User: The target is a DUF1493 family protein from Bacteroidota.

Target sequence: MEKEFNELKLFLSEFWSYNITKIKEEYSLDDLGMYGDDKRDFLKAFFEKFDIDSEDMNYEKFCEPEIFNPLSFIFKKMKNEKIKIPINHLVSVIKKRKWFDPT

Starting nanobody, numbered sequentially along the chain: QVQLVESGGGLVQAGGSLRLSCAASGYTDDINLMGWYRQAPGKERELVAGIKLITGRTYYADSVKGRFTISRDNAKNTVYLQMNSLKPEDTAVYYCAATLIGEYNHLYWGQGTQVTVSS

This is the structural model for those sequences.
């Protein structure tokens, strides 16, 4: 767990300049401010970096459409129907080297 | 806790321009999204524009798209709203807002700055 989590934190720091001391395993990509195309771009880079078989990934389950505005959703306290992806789930995906949906 | 201070509001004639600033202090390394909302008398507060500080990705309400531009400074603790081609309908109190990493559903607010567009 710690090895793969540390590798993922380093990747997040390199990819989006996140402060790795503030990344917690229970955070989702939404908590890191990733929505829509940001989430798609990150996930594609993630699969490439860690050599993940992404055959089973359905981006529409997780990534908001182009017109999504996170500030409107947060302000109106609207329910986001997209499935959240926790950091600890990505750690499990790294260990497996194959995408599977979080539960 | 994060504090947000708006400036740059004022009175302007229709067709004119204003530039709003929002300076953040406290927890600035934790700020994820910043943006501008506005509230006209008798209306609900509405999003105007937002920016993700880390990536620079921007979001706009349809009513201001093409006229307003949100941007950030290099230190990523101040955001700007350049408002061009102002209309009387843009008259409102403009509020800066921010979210923090790890506080998914909570907005922090500034006190607001008045923008008045005369016809």
């Amino acid at each position: 767990m710690e090895k793969e989590f540390n590798e993922l934190k380093l990747f997040l720091s390199e990819f989006w300049s996140y402060n790795i001391t503030k990344i917690k395993e229970e955070y989702s990509l939404d908590d890191l401010g990733m929505y829509g195309d940001d989430k798609r771009d990150f996930l594609k880079a993630f699969f490439e970096k860690f050599d993940i078989d992404s055959e089973d990934m359905n981006y529409e389950k997780f990534c908001e459409p182009e017109i999504f505005n996170p500030l409107s959703f947060i302000f109106k306290k609207m329910k986001n129907e997209k499935i959240k992806i926790p950091i600890n789930h990505l750690v499990s995906v790294i260990k497996k080297r194959k995408w599977f949906d979080p539960t | 806790q994060v504090q947000l201070v708006e400036s740059g509001g004022g009175l302007v004639q229709a067709g004119g321009s204003l530039r709003l600033s929002c300076a953040a202090s406290g927890y600035t390394d934790d700020i994820n999204l910043m943006g501008w909302y506005r509230q006209a008398p008798g209306k609900e507060r509405e999003l105007v524009a937002g920016i993700k500080l880390i990536t620079g990705r921007t979001y706009y309400a349809d009513s201001v798209k093409g006229r307003f531009t949100i941007s950030r400074d290099n230190a990523k603790n101040t955001v700007y709203l350049q408002m061009n081609s102002l209309k009387p309908e843009d008259t409102a109190v403009y509020y800066c807002a921010a979210t923090l990493i790890g506080e998914y559903n909570h907005l922090y607010w500034g006190q607001g700055t008045q923008v008045t567009v005369s016809s």

All structures and outcomes here are computed predictions, not measurements.

What verdict would you give the nanobody mutation Asn32Trp?

Model: Neutral; predicted binding is flat. In CDR1, Asn32 only grazes the target's Leu32 and Gly33, while tryptophan rests against Gly33, Tyr35 and Ile74. Other contacts shift too, and the added surface brings no net gain.

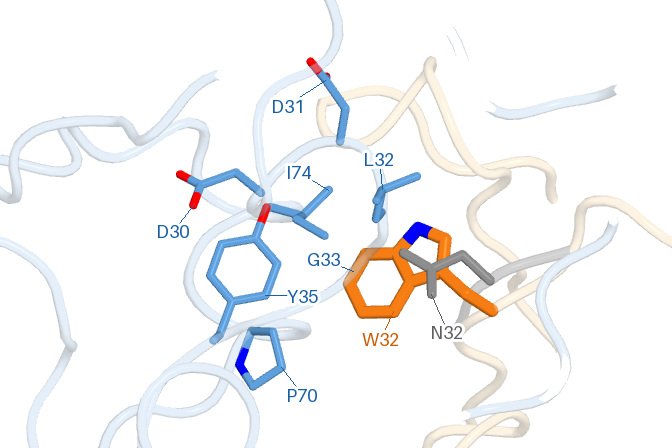
Asn32Trp near target Gly33, Tyr35 and Ile74, with the old side chain gray, the new one orange and target residues blue. These views use one predicted model apiece and draw its polar contacts as dashes; the text goes by what most predictions agree on, which may be fewer bonds.

User: Characterise the effect of Tyr104Glu.

Model: Neutral: modelled binding is unaltered. This CDR3 tyrosine lies against the target's Asp30 and Tyr35, whereas glutamate touches Asp31. The ring appears dispensable.

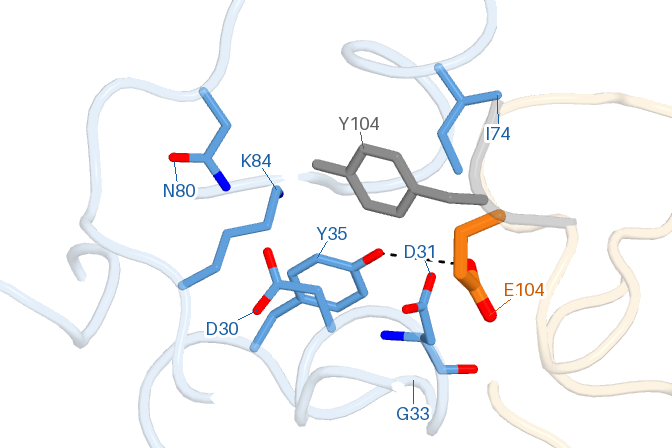
Tyr104Glu with target Asp30, Asp31 and Tyr35.

User: Is it true that Ile54Val would leave binding unaffected?

Model: Yes, essentially unaffected in the prediction. Ile54 in CDR2 meets the target's Trp16 and Tyr18. The shorter valine keeps only Trp16, at no evident cost.

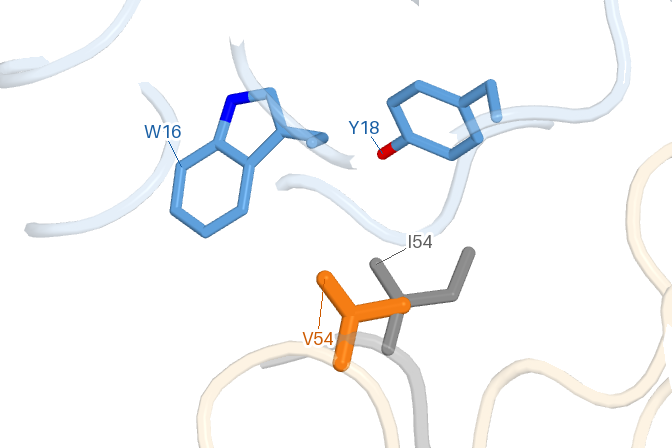
Ile54Val beside target Trp16 and Tyr18.

User: Does Asn105Tyr help or hurt?

Model: Neither, as computed. Asn105 in CDR3 brushes the target's Ile74, and tyrosine only skims Ile74 and Lys84, probably too lightly to matter.

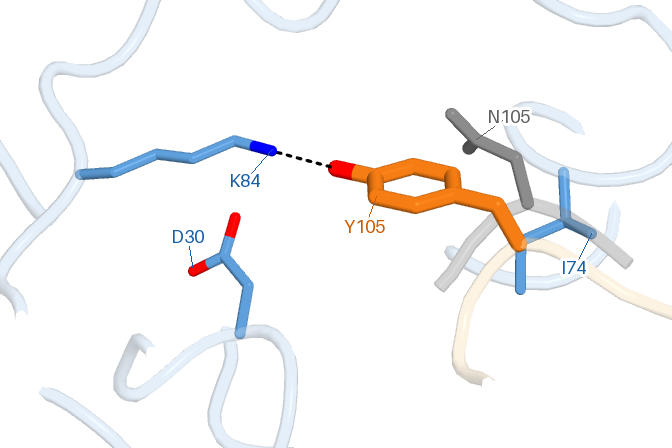
Asn105Tyr with target Ile74 and Lys84.

User: What is your verdict on Leu33Gly?

Model: Unfavourable; predicted binding goes down. Leu33 in CDR1 sits against the target's Pro70 and Leu71. The glycine variant yields no reliable docked structure, so its contacts are unknown, but losing that hydrophobic fit is a plausible cause. The starting nanobody remains the parent sequence.

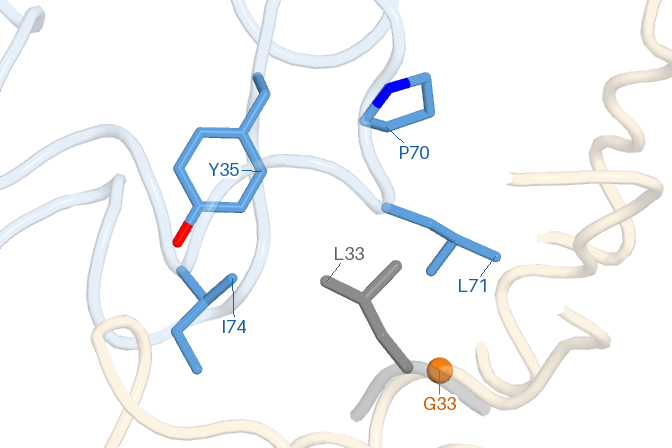
Leu33Gly near target Pro70 and Leu71.

User: How would you characterise Asn32Gln?

Model: Neutral: expected binding is unchanged. The longer amide makes firmer contact with the target's Leu32, and the nanobody's Ile101 reaches target Lys22. As with tryptophan, more contact here brings no benefit.

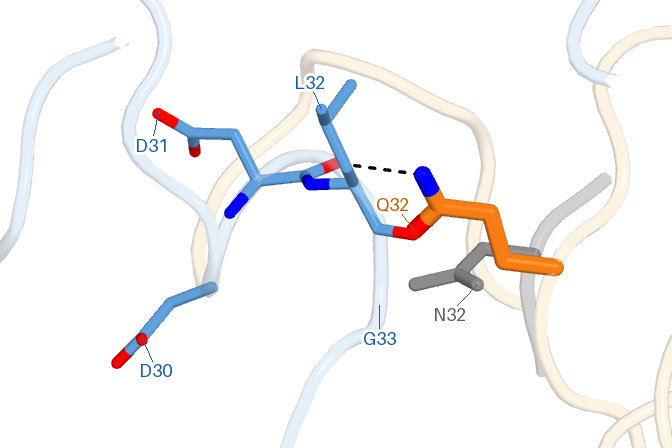
Asn32Gln beside target Leu32 and Gly33.

User: Would Asp29Pro leave binding unaffected?

Model: Yes, the prediction is essentially the same. Neither residue has a lasting contact with the target, and CDR1 seems to tolerate the stiffer proline.

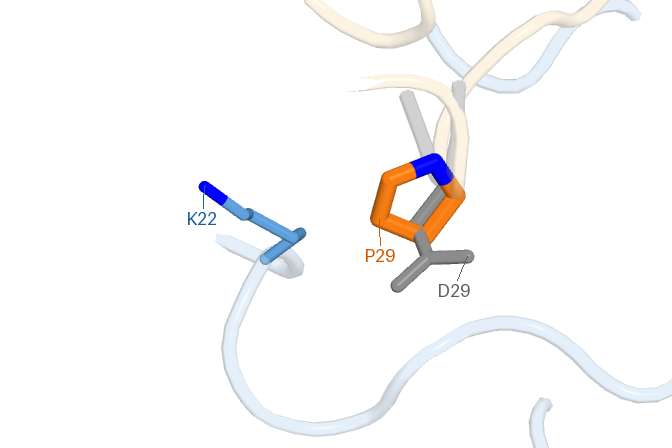
Asp29Pro with target Lys22.

User: Does Ile54Met help or hurt?

Model: Neither, in the model. Methionine keeps the target's Tyr18 and gives up Trp16, the reverse of valine. These aliphatic side chains look interchangeable here.

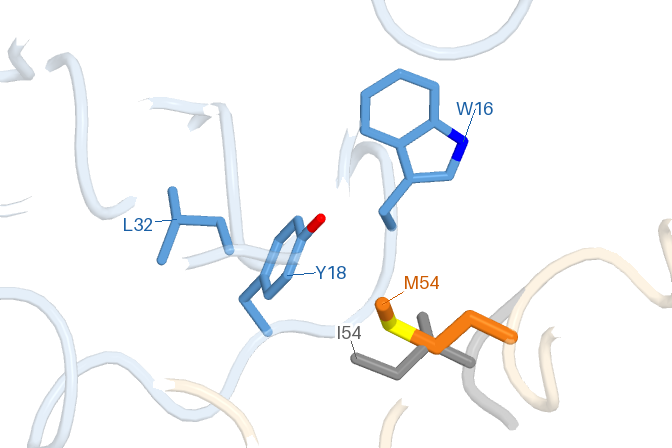
Ile54Met beside target Trp16 and Tyr18.

User: What verdict does Lys52Asn get?

Model: Favourable; predicted binding goes up sharply. Lys52 in CDR2 hydrogen-bonds to the backbone of target Gly33 and forms a salt bridge with Asp38. Asparagine keeps the backbone bond and loses the salt bridge. Meanwhile the nanobody's Thr55 settles against Asp38 and hydrogen-bonds to it, and its Tyr104 leaves target Asp30.

Burying a long, charged lysine can cost more than a salt bridge repays, and a compact amide may let the loop fit better. This variant becomes the parent sequence.

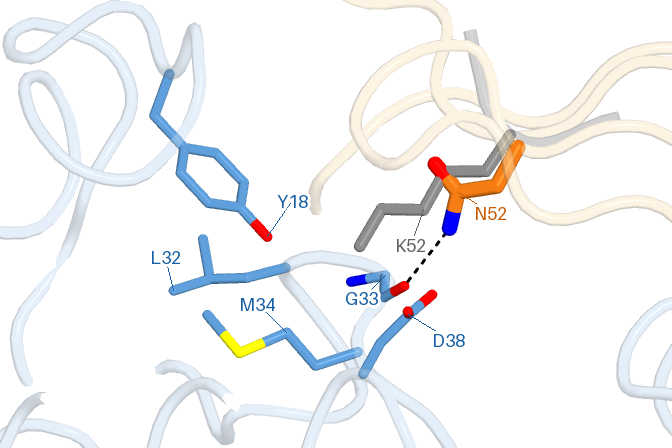
Lys52Asn with target Gly33 and Asp38.

User: Characterise the effect of Gly102Leu.

Model: Unfavourable: modelled binding suffers. Gly102 in CDR3 makes a backbone-to-backbone hydrogen bond with the target's Asp31. Leucine keeps it and adds contact with Tyr27 and Asp31, but the nanobody's Asp30 no longer rests against target Lys22. A bulky side chain may strain the loop or shift its seating.

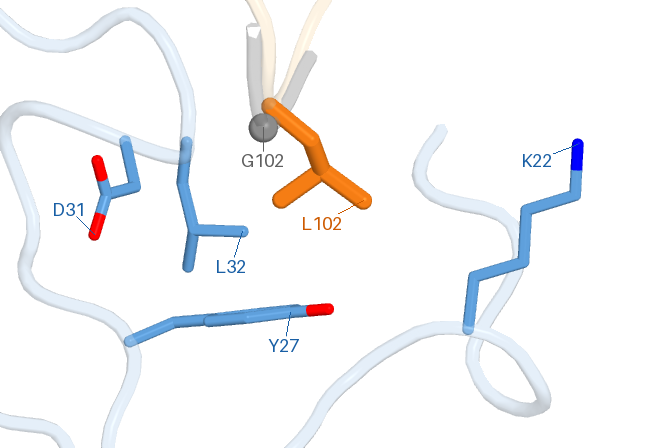
Gly102Leu near target Lys22, Tyr27 and Asp31.

User: Is it true that Ile54His would leave binding unaffected?

Model: No, binding is predicted to rise. Histidine keeps the target's Tyr18 and loses Trp16. The nanobody's Asn52 gains a hydrogen bond to target Asp38, and its Asn32 closes against target Leu32 and Gly33.

Methionine also touched only Tyr18, without benefit, so the flat, polar ring may be what helps, although that was tested before Lys52Asn. His54 joins the parent sequence.

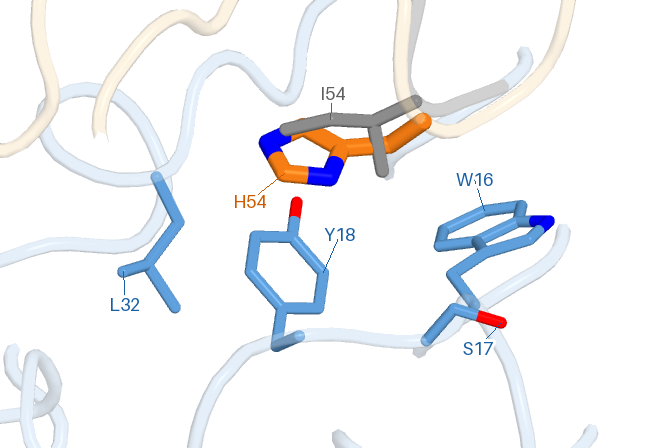
Ile54His beside target Trp16 and Tyr18.

User: Does Thr55His help or hurt?

Model: Neither, by prediction. Like threonine, histidine touches the target's Trp16 and Asp38 and hydrogen-bonds to Asp38. Nearby, the nanobody's Asn52 loses its bond to Asp38 and Arg57 sits less snugly against it, with no net effect.

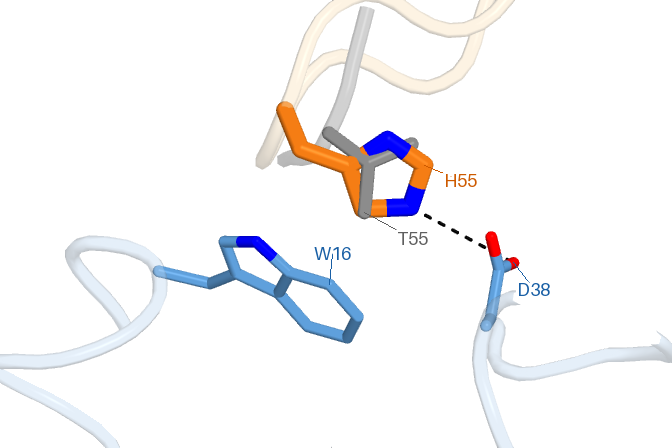
Thr55His with target Trp16 and Asp38.

User: What verdict would you give Met34Val?

Model: Neutral; computed binding is flat. Either residue at this CDR1 position only brushes the target's Leu71. The nanobody's Ile101 gains target Tyr18, while its Asn32 loses its hold on target Asp31, Leu32 and Gly33, which suggests that hold is not essential.

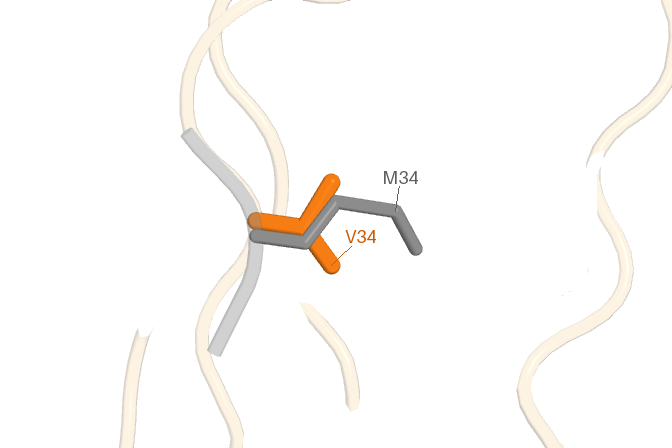
Met34Val, with no target residue close enough to be drawn.

User: How would you characterise Ile51Trp?

Model: Neutral: predicted binding is unaltered. Despite its bulk, tryptophan at this CDR2 position grazes the target's Leu71 just as isoleucine does. The nanobody's Tyr104 gains target Lys84, while Asn52 loses its bond to target Asp38 and Arg57 its salt bridge to Asp41.

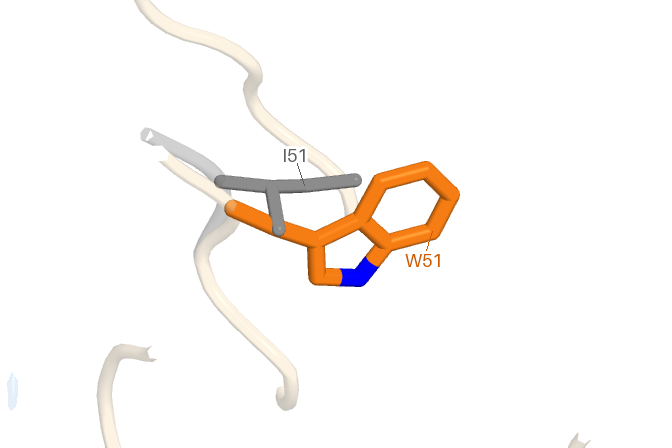
Ile51Trp, with no target residue near enough to be shown.

User: Would Leu100Gly leave binding unaffected?

Model: No, binding is expected to drop steeply. Leucine and glycine both make only glancing contact with the target's Asp31. Elsewhere, the nanobody's Tyr104 loses target Asp30 and its Leu47 gains target Asn69. These shifts don't explain so large a fall. Leu100 may support the shape of CDR3, which glycine would loosen.

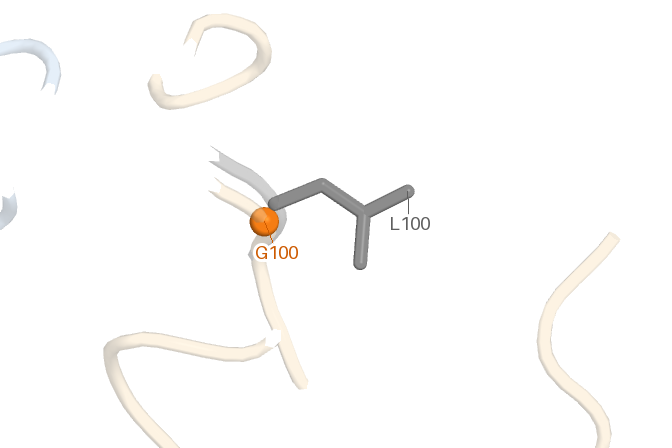
Leu100Gly, with no target residue within drawing range.

User: Does His54Val help or hurt?

Model: It hurts predicted binding. Valine touches the target's Trp16 as well as Tyr18, but the nanobody's Asn32 loses target Leu32 and its hydrogen bond to the Asp31 backbone, and Leu47 loses target Ser72. The result fits the earlier pattern, in which valine matches isoleucine and histidine beats isoleucine. His54 stays.

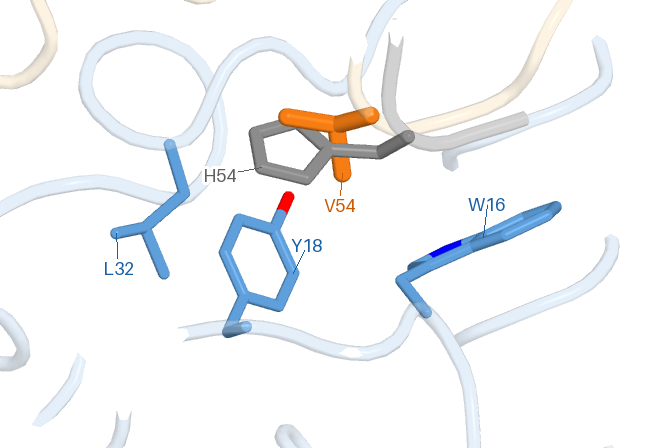
His54Val beside target Trp16 and Tyr18.

User: What is your verdict on Thr55Ser?

Model: Favourable; modelled binding goes up. Serine keeps the contact with the target's Trp16 and the hydrogen bond to Asp38, without pressing against Asp38. The neighbouring His54 now reaches Trp16 too. Dropping the methyl group may give that ring room, which neither threonine nor histidine at position 55 would offer. Ser55 is carried forward.

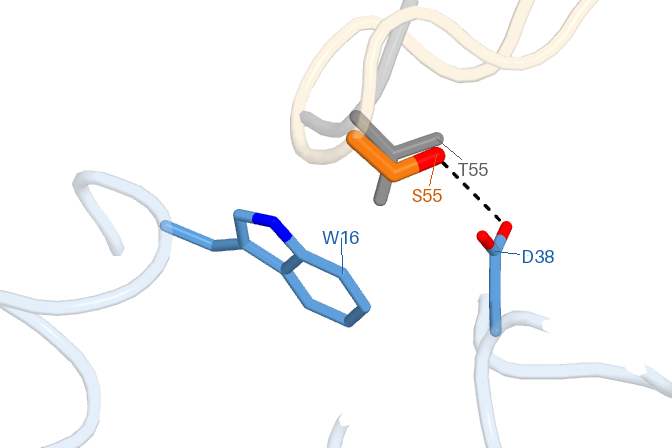
Thr55Ser with target Trp16 and Asp38.

User: Which design comes out best overall?

Model: The one combining Lys52Asn, Ile54His and Thr55Ser, all in CDR2. It is predicted to bind far better than the starting nanobody, and its interface is modelled with confidence.

Final sequence: QVQLVESGGGLVQAGGSLRLSCAASGYTDDINLMGWYRQAPGKERELVAGINLHSGRTYYADSVKGRFTISRDNAKNTVYLQMNSLKPEDTAVYYCAATLIGEYNHLYWGQGTQVTVSS

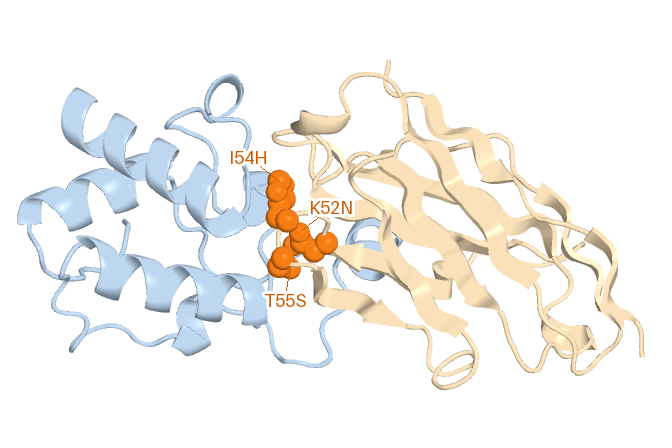
The whole final complex, with the target pale blue, the nanobody pale orange and the side chains that differ from the start as orange spheres.

User: What does this target want from a binder?

Model: The predictions favour compact polar side chains in CDR2. Asn52 hydrogen-bonds to the target's Gly33 backbone and Asp38, and Ser55 also bonds to Asp38. His54 lies against target Trp16 and Tyr18 and bonds to the Trp16 backbone.

They also favour keeping hydrophobic cover over the target's Pro70, Leu71, Ile74 and Phe75. The nanobody supplies it through Leu33, Tyr59, Leu107 and the framework residues Tyr37, Arg45, Leu47 and Trp109, though of these only Leu33 was varied. Likewise untested are the salt bridges from its Arg57 to target Asp38 and Asp41, and from its Asp30 to target Lys22.

In CDR3, the models prefer leucine at 100 and glycine at 102, whose backbone pairs with target Asp31. Nanobody positions 29, 32, 34, 51, 104 and 105 tolerate the substitutions tried, without gain. The choices to avoid, on these predictions, are glycine at 33 or 100, leucine at 102, lysine at 52 and an aliphatic side chain in place of His54.